Redesigning a minibinder against a Leptospira Panacea domain protein

The starting design was a helical minibinder of 63 residues, set against an antitoxin SocA-like Panacea domain-containing protein from Leptospira, possibly just one domain of it. All structures and binding effects here, however plausible, were computed rather than measured.

Target sequence: MEKLLEVISFILQKSPNGRDRLSLSKLIYYSDGVYFQKNAKLITNQTYIHLEDSPCALDLQSALLHLRKNGLIDIHPRLTEKGISGFQIVWTGEPGEEAVDLNRQEKRIIRKVLENFKNAVYDENRVYPNLYENYIISPLFAEIPFSMDTLNTKIHFFKRKTLLNISGKIFKVLFSE

Starting binder: MTAEEFEKKLLDLGYNSKAAKKGAKIYKELVKITKDEKKAKKIFALIASQAAEEFDIEPPDEL

The binder sat on its second and third helices. On helix 3, L46 lay among target L51, C56, L58 and Q61, I47 met target F141 and F171, and K42 formed a salt bridge with target D59. Helix 2 rested I26 and L30 on target I170 and F141, while binder F55 and I57 reached F175 in the target's C-terminal tail. In each trial, replacements were made in the best design so far, the parent.

1. L46Y, Q50Y and A52M all fell on helix 3. L46 had filled the target's L51/C56 patch, Q50 had grazed target R21, L22 and neighbors, and A52 had brushed target F87. The predicted outcome was a large loss of engagement. No reliable pose emerged, so crowding by three larger side chains is only a guess.

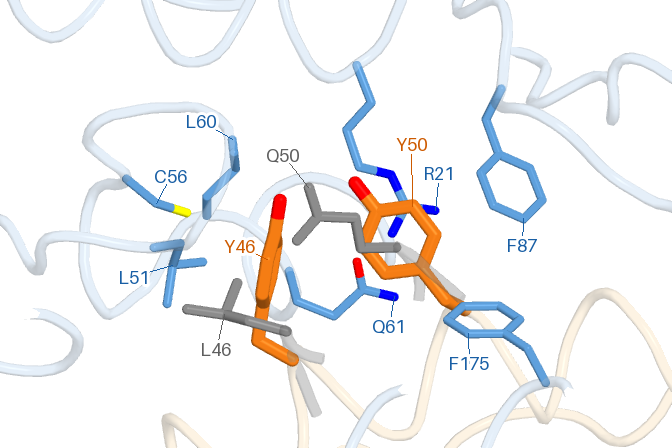
L46Y and Q50Y near target R21, L51, C56 and Q61, with old side chains gray, new ones orange and target residues blue. The close-ups each come from a single predicted structure, whose polar contacts are dashed; the description keeps to bonds found in a majority of the models.

2. K8E changed a helix 1 residue with no steady target contact, and L46I changed the leucine on the same patch. The model suggested lower affinity than before. The binder again could not be placed with confidence. Isoleucine branches closer to the backbone and may have fitted poorly, though K8E could have contributed.

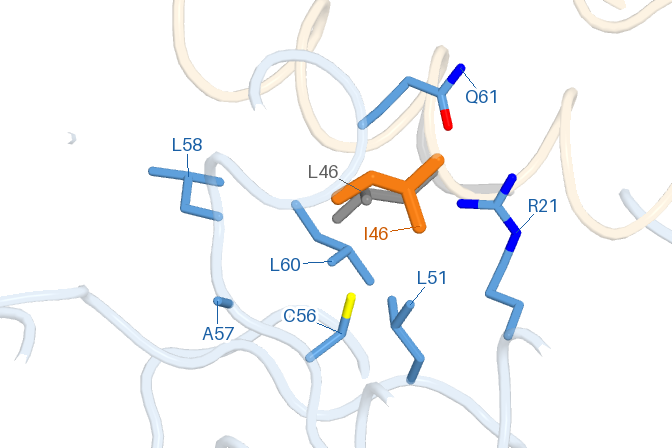
L46I beside target L51, C56, L58 and Q61.

3. A19H replaced a helix 2 alanine without a stable contact, and A51S one on helix 3 that touched target F171. The binder bearing both was predicted to outperform the parent, and took its place. H19 and S51 each met target F175, suggesting that together they held the tail better.

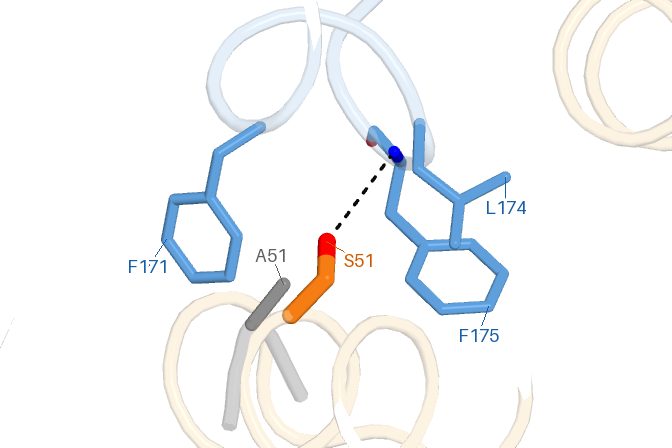
A51S with target F171, L174 and F175.

4. G23A altered a helix 2 glycine that skimmed target L174, and F55T a ring lying against target F175 and S176. In this variant, the modelled interaction was weakened. A23 made no steady contact, T55 met target K172 instead, and binder E54 came near the like-charged target D53. Lost tail contact or repulsion could have been responsible.

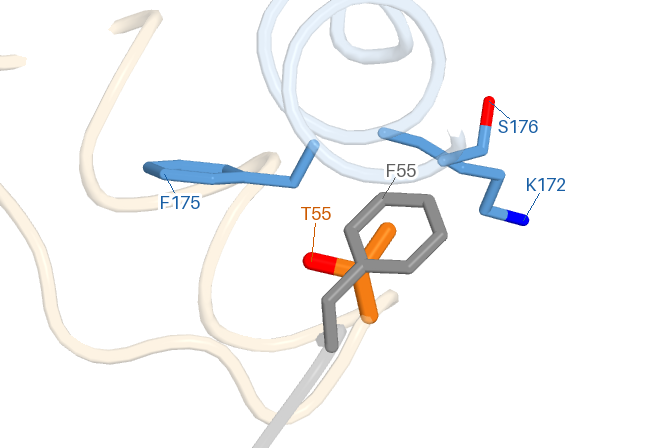
F55T with target K172, F175 and S176.

5. K22R, F55D and I57L came next. K22, on helix 2, had leaned on target L174, F55 on the tail, and the loop residue I57 faintly on target F87. According to the prediction, the binder became worse at holding the target. The pose shifted, with R22 on target L164, L57 grazing target N165 and D55 lacking a steady partner. An aspartate may have been unwelcome near the target's acidic C-terminus.

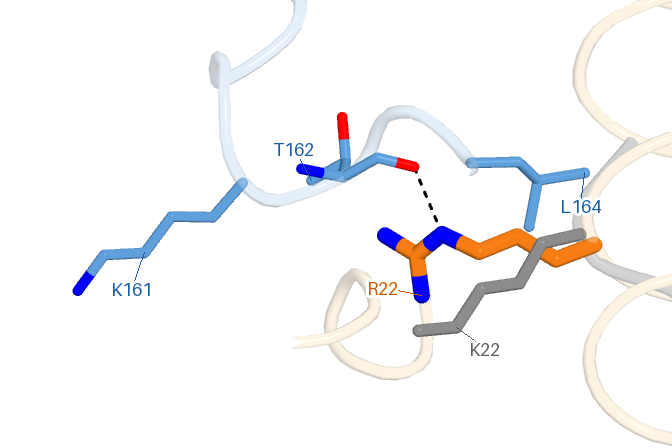
K22R near target K161, T162 and L164, with the old binder laid onto the new pose.

6. Y15W and D56G changed two loop residues, which had touched target F175 and I84 respectively. The computed outcome was a large improvement, and both were carried forward. W15 covered target L174 as well as F175, G56 only brushed the target, and binder S51 gained a hydrogen bond to the backbone of target F171. The broader indole plausibly seated the hydrophobic tail, although glycine's flexibility may also have helped.

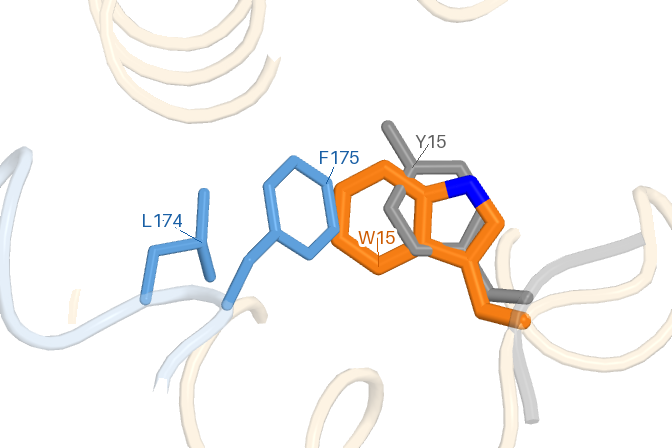
Y15W with target L174 and F175.

7. E29Q and I43L altered a helix 2 contact with target L164 and a helix 3 contact with target I49. The model put affinity below the parent's. L43 kept target I49 and added L58, but Q29 had no steady contact and binder L30 left target F141. Looser packing along helix 2 may have outweighed the gain.

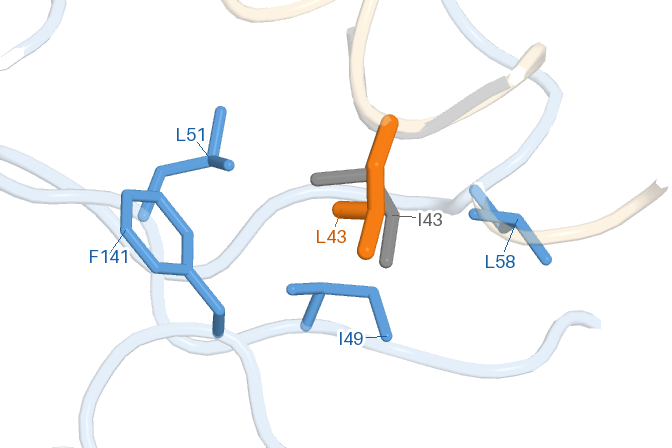
I43L among target I49, L51, L58 and F141.

8. K39I replaced a helix 3 lysine that lay on target L58 and paired with E143, while F55E replaced the ring against target K172, F175 and S176. This binder was predicted to underperform the parent. I39 kept the packing but lost the salt bridge, E55 kept only target F175, and binder E54 again approached target D53. Poorer charge matching was a likely cost.

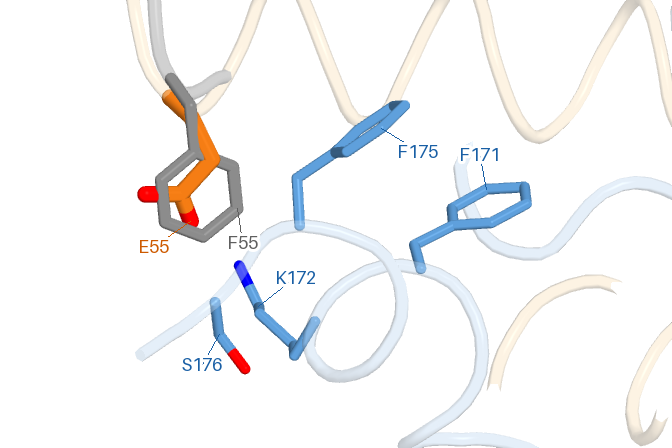
F55E with target F171, K172, F175 and S176.

9. W15V changed the indole on target L174 and F175, and S49E a helix 3 serine hydrogen-bonded to target R21 and Q61. The predicted interaction was greatly weakened. E49 kept the bond to Q61, but V15 reached only target V173, and binder K22 lost its hydrogen bonds to target V173 and S176. Valine was probably too small to support the tail.

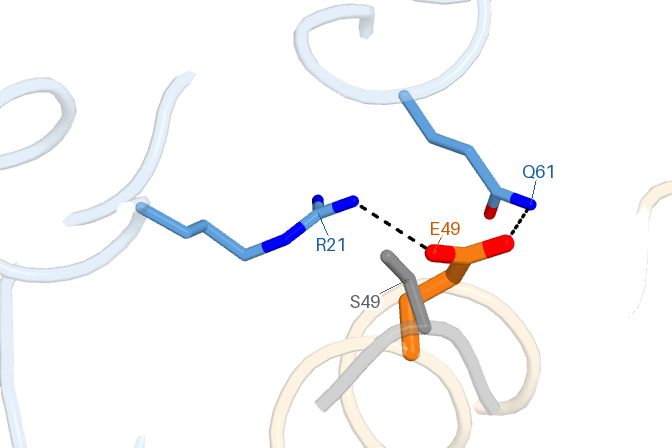
S49E with target R21 and Q61.

10. H19A and S51A restored the original alanines. H19 had touched target F175, and S51 had bonded to the backbone of target F171 and F175. By the prediction, the binder became much worse at holding the target. A19 merely grazed target L174, A51 kept only target F175, and binder K22 lost backbone bonds to the tail. Echoing trial 3, this pointed to a cooperative network without separating the two positions.

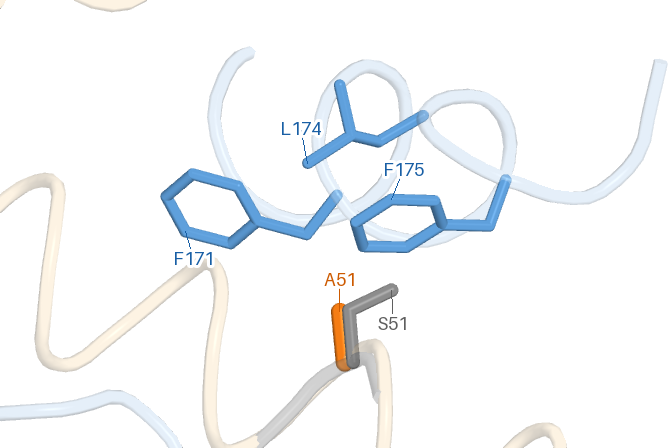
S51A with target F171, L174 and F175.

11. K39R altered the lysine on target L58 and E143, and L46M the leucine on target L51, C56, L58 and Q61. The computed outcome was a loss. R39 preserved both contacts, whereas M46 and binder S49 no longer packed against target Q61. Flexible methionine may have filled the site less snugly, despite new contacts elsewhere.

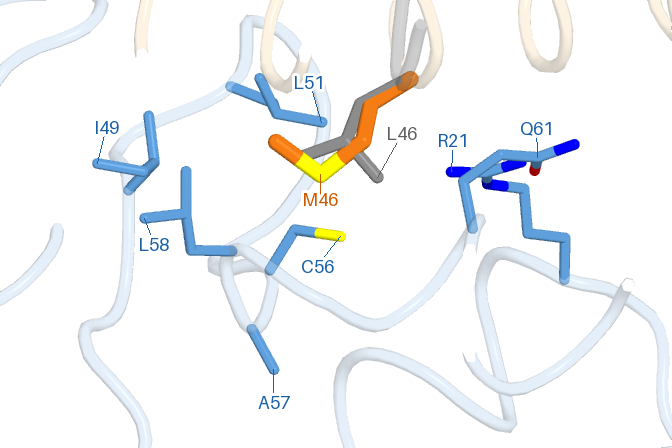
L46M with target L51, C56, L58 and Q61.

12. L46M, S51M and E54Y changed the same leucine, the serine bonded to the tail's backbone, and a glutamate against target F171 and K172. The model suggested far lower affinity. It gave no dependable pose to explain this, though methionine could not have supplied the serine's hydroxyl bonds.

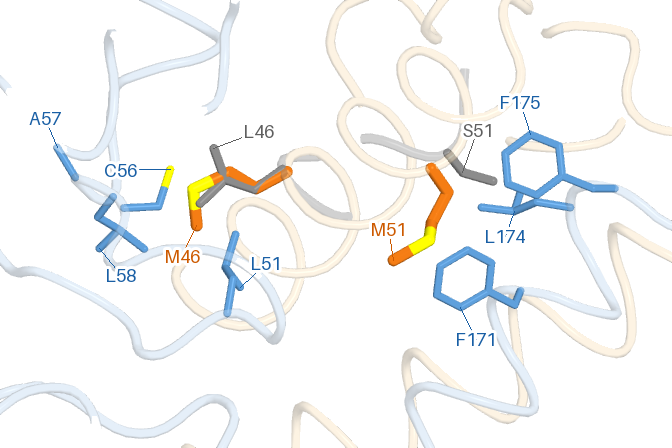
L46M and S51M with target L51, C56, F171 and F175.

13. I43F, E53Y and F55R replaced the contact with target I49, a salt bridge to target R21, and the ring on the tail. The binder bearing them was predicted to fall far short of the parent. Its placement was too uncertain to read, leaving added bulk and the forfeited charge pair as possible causes.

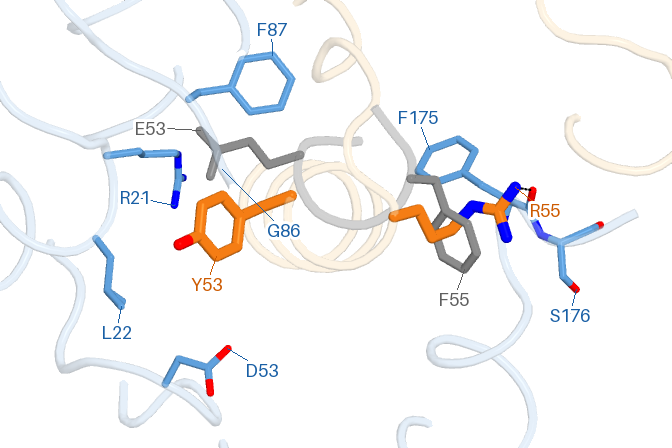
E53Y and F55R with target R21, F87, F175 and S176.

14. W15E changed the indole on target L174 and F175, and A45M a helix 3 alanine against target Q61. In this variant, the modelled interaction was sharply weakened. The pose moved, E15 touched only target V173, M45 had no steady contact, and binder H19 left target F175. As in trial 9, removing the large ring may have unseated the tail.

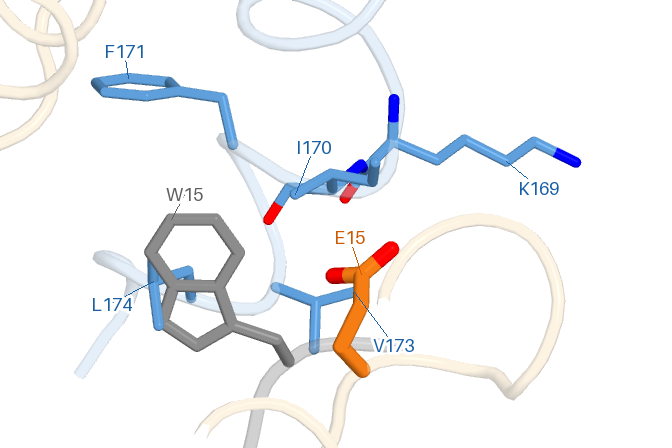
W15E near target I170, F171, V173 and L174, with the old binder laid onto the new pose.

15. K22R, Q50F and F55N were combined. K22 had hydrogen-bonded to target V173 and S176, Q50 had touched target F171, and F55 had lain on target K172, F175 and S176. According to the prediction, the binder became better at holding the target, and it was the next parent. R22 added a bond to the backbone of target L174, F50 spanned target R21, L22, L51, C56 and F171, and N55 bonded to the backbone of target F171 and K172. Fuller packing and new backbone bonds probably shared the credit. Given trial 5, the value of R22 remained uncertain.

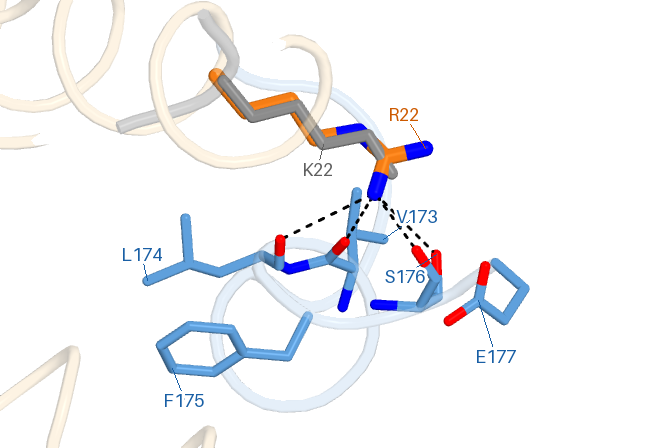
K22R with target V173, L174, F175 and S176.

16. K9H changed a helix 1 residue without steady target contact, and I47V shortened the side chain on target F141 and F171. The predicted outcome was essentially no change, and the parent stayed. H9 found no partner, and V47 kept only target F141. Binder I43 now also reached F141, perhaps compensating.

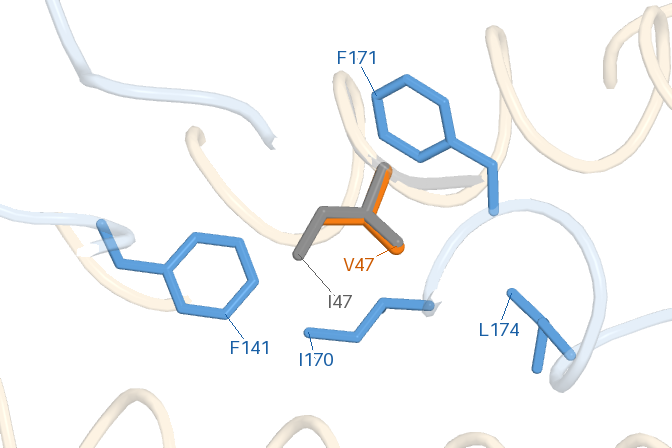
I47V with target F141, I170, F171 and L174.

17. I33L altered a helix 2 contact with target F141, and L46F the leucine among target L51, C56, L58, L60 and Q61. The model left affinity far lower than before. L33 kept its contact, but F46 traded target L58 for R21, while binder I47 lost target F141 and binder F50 lost target L51. The ring probably disturbed its neighbors' packing.

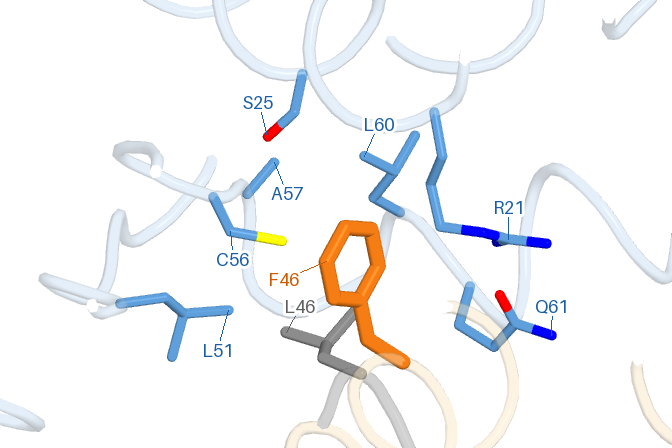
L46F among target R21, L51, C56, L60 and Q61.

The best design was that of trial 15, carrying Y15W, A19H, K22R, Q50F, A51S, F55N and D56G. It had a confidently modelled interface and was predicted to bind far better than the start.

Final binder: MTAEEFEKKLLDLGWNSKHAKRGAKIYKELVKITKDEKKAKKIFALIASFSAEENGIEPPDEL

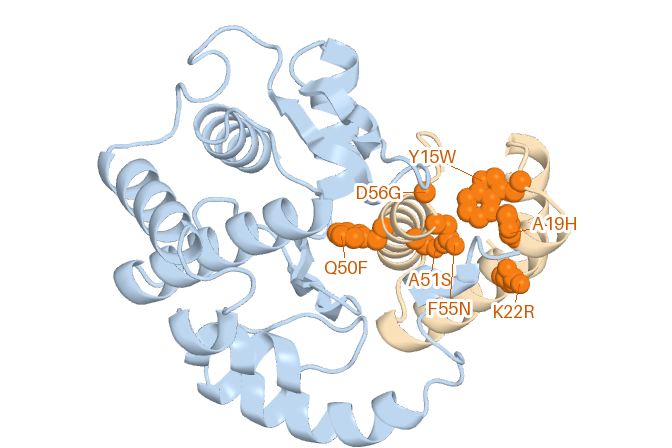
The whole final complex, with the target pale blue, the binder pale orange and side chains that differ from the start as orange spheres.

The predictions favored a binder that gripped two parts of this target. For the tail, from F171 onward, they favored a large aromatic at binder position 15 and hydrogen-bonding side chains at 19, 22, 51 and 55 to engage the backbone. For the patch around target L51 and C56, they favored leucine at binder position 46 and phenylalanine at 50, with isoleucine or valine at 47 against target F141. Binder K39, K42 and E53 supplied complementary charges to target E143, D59 and R21. The predictions disfavored variants with valine or glutamate at 15, alanines at 19 and 51, acids at 55, or any tested substitute for L46. Since every trial combined replacements, these preferences for single positions remain inferences.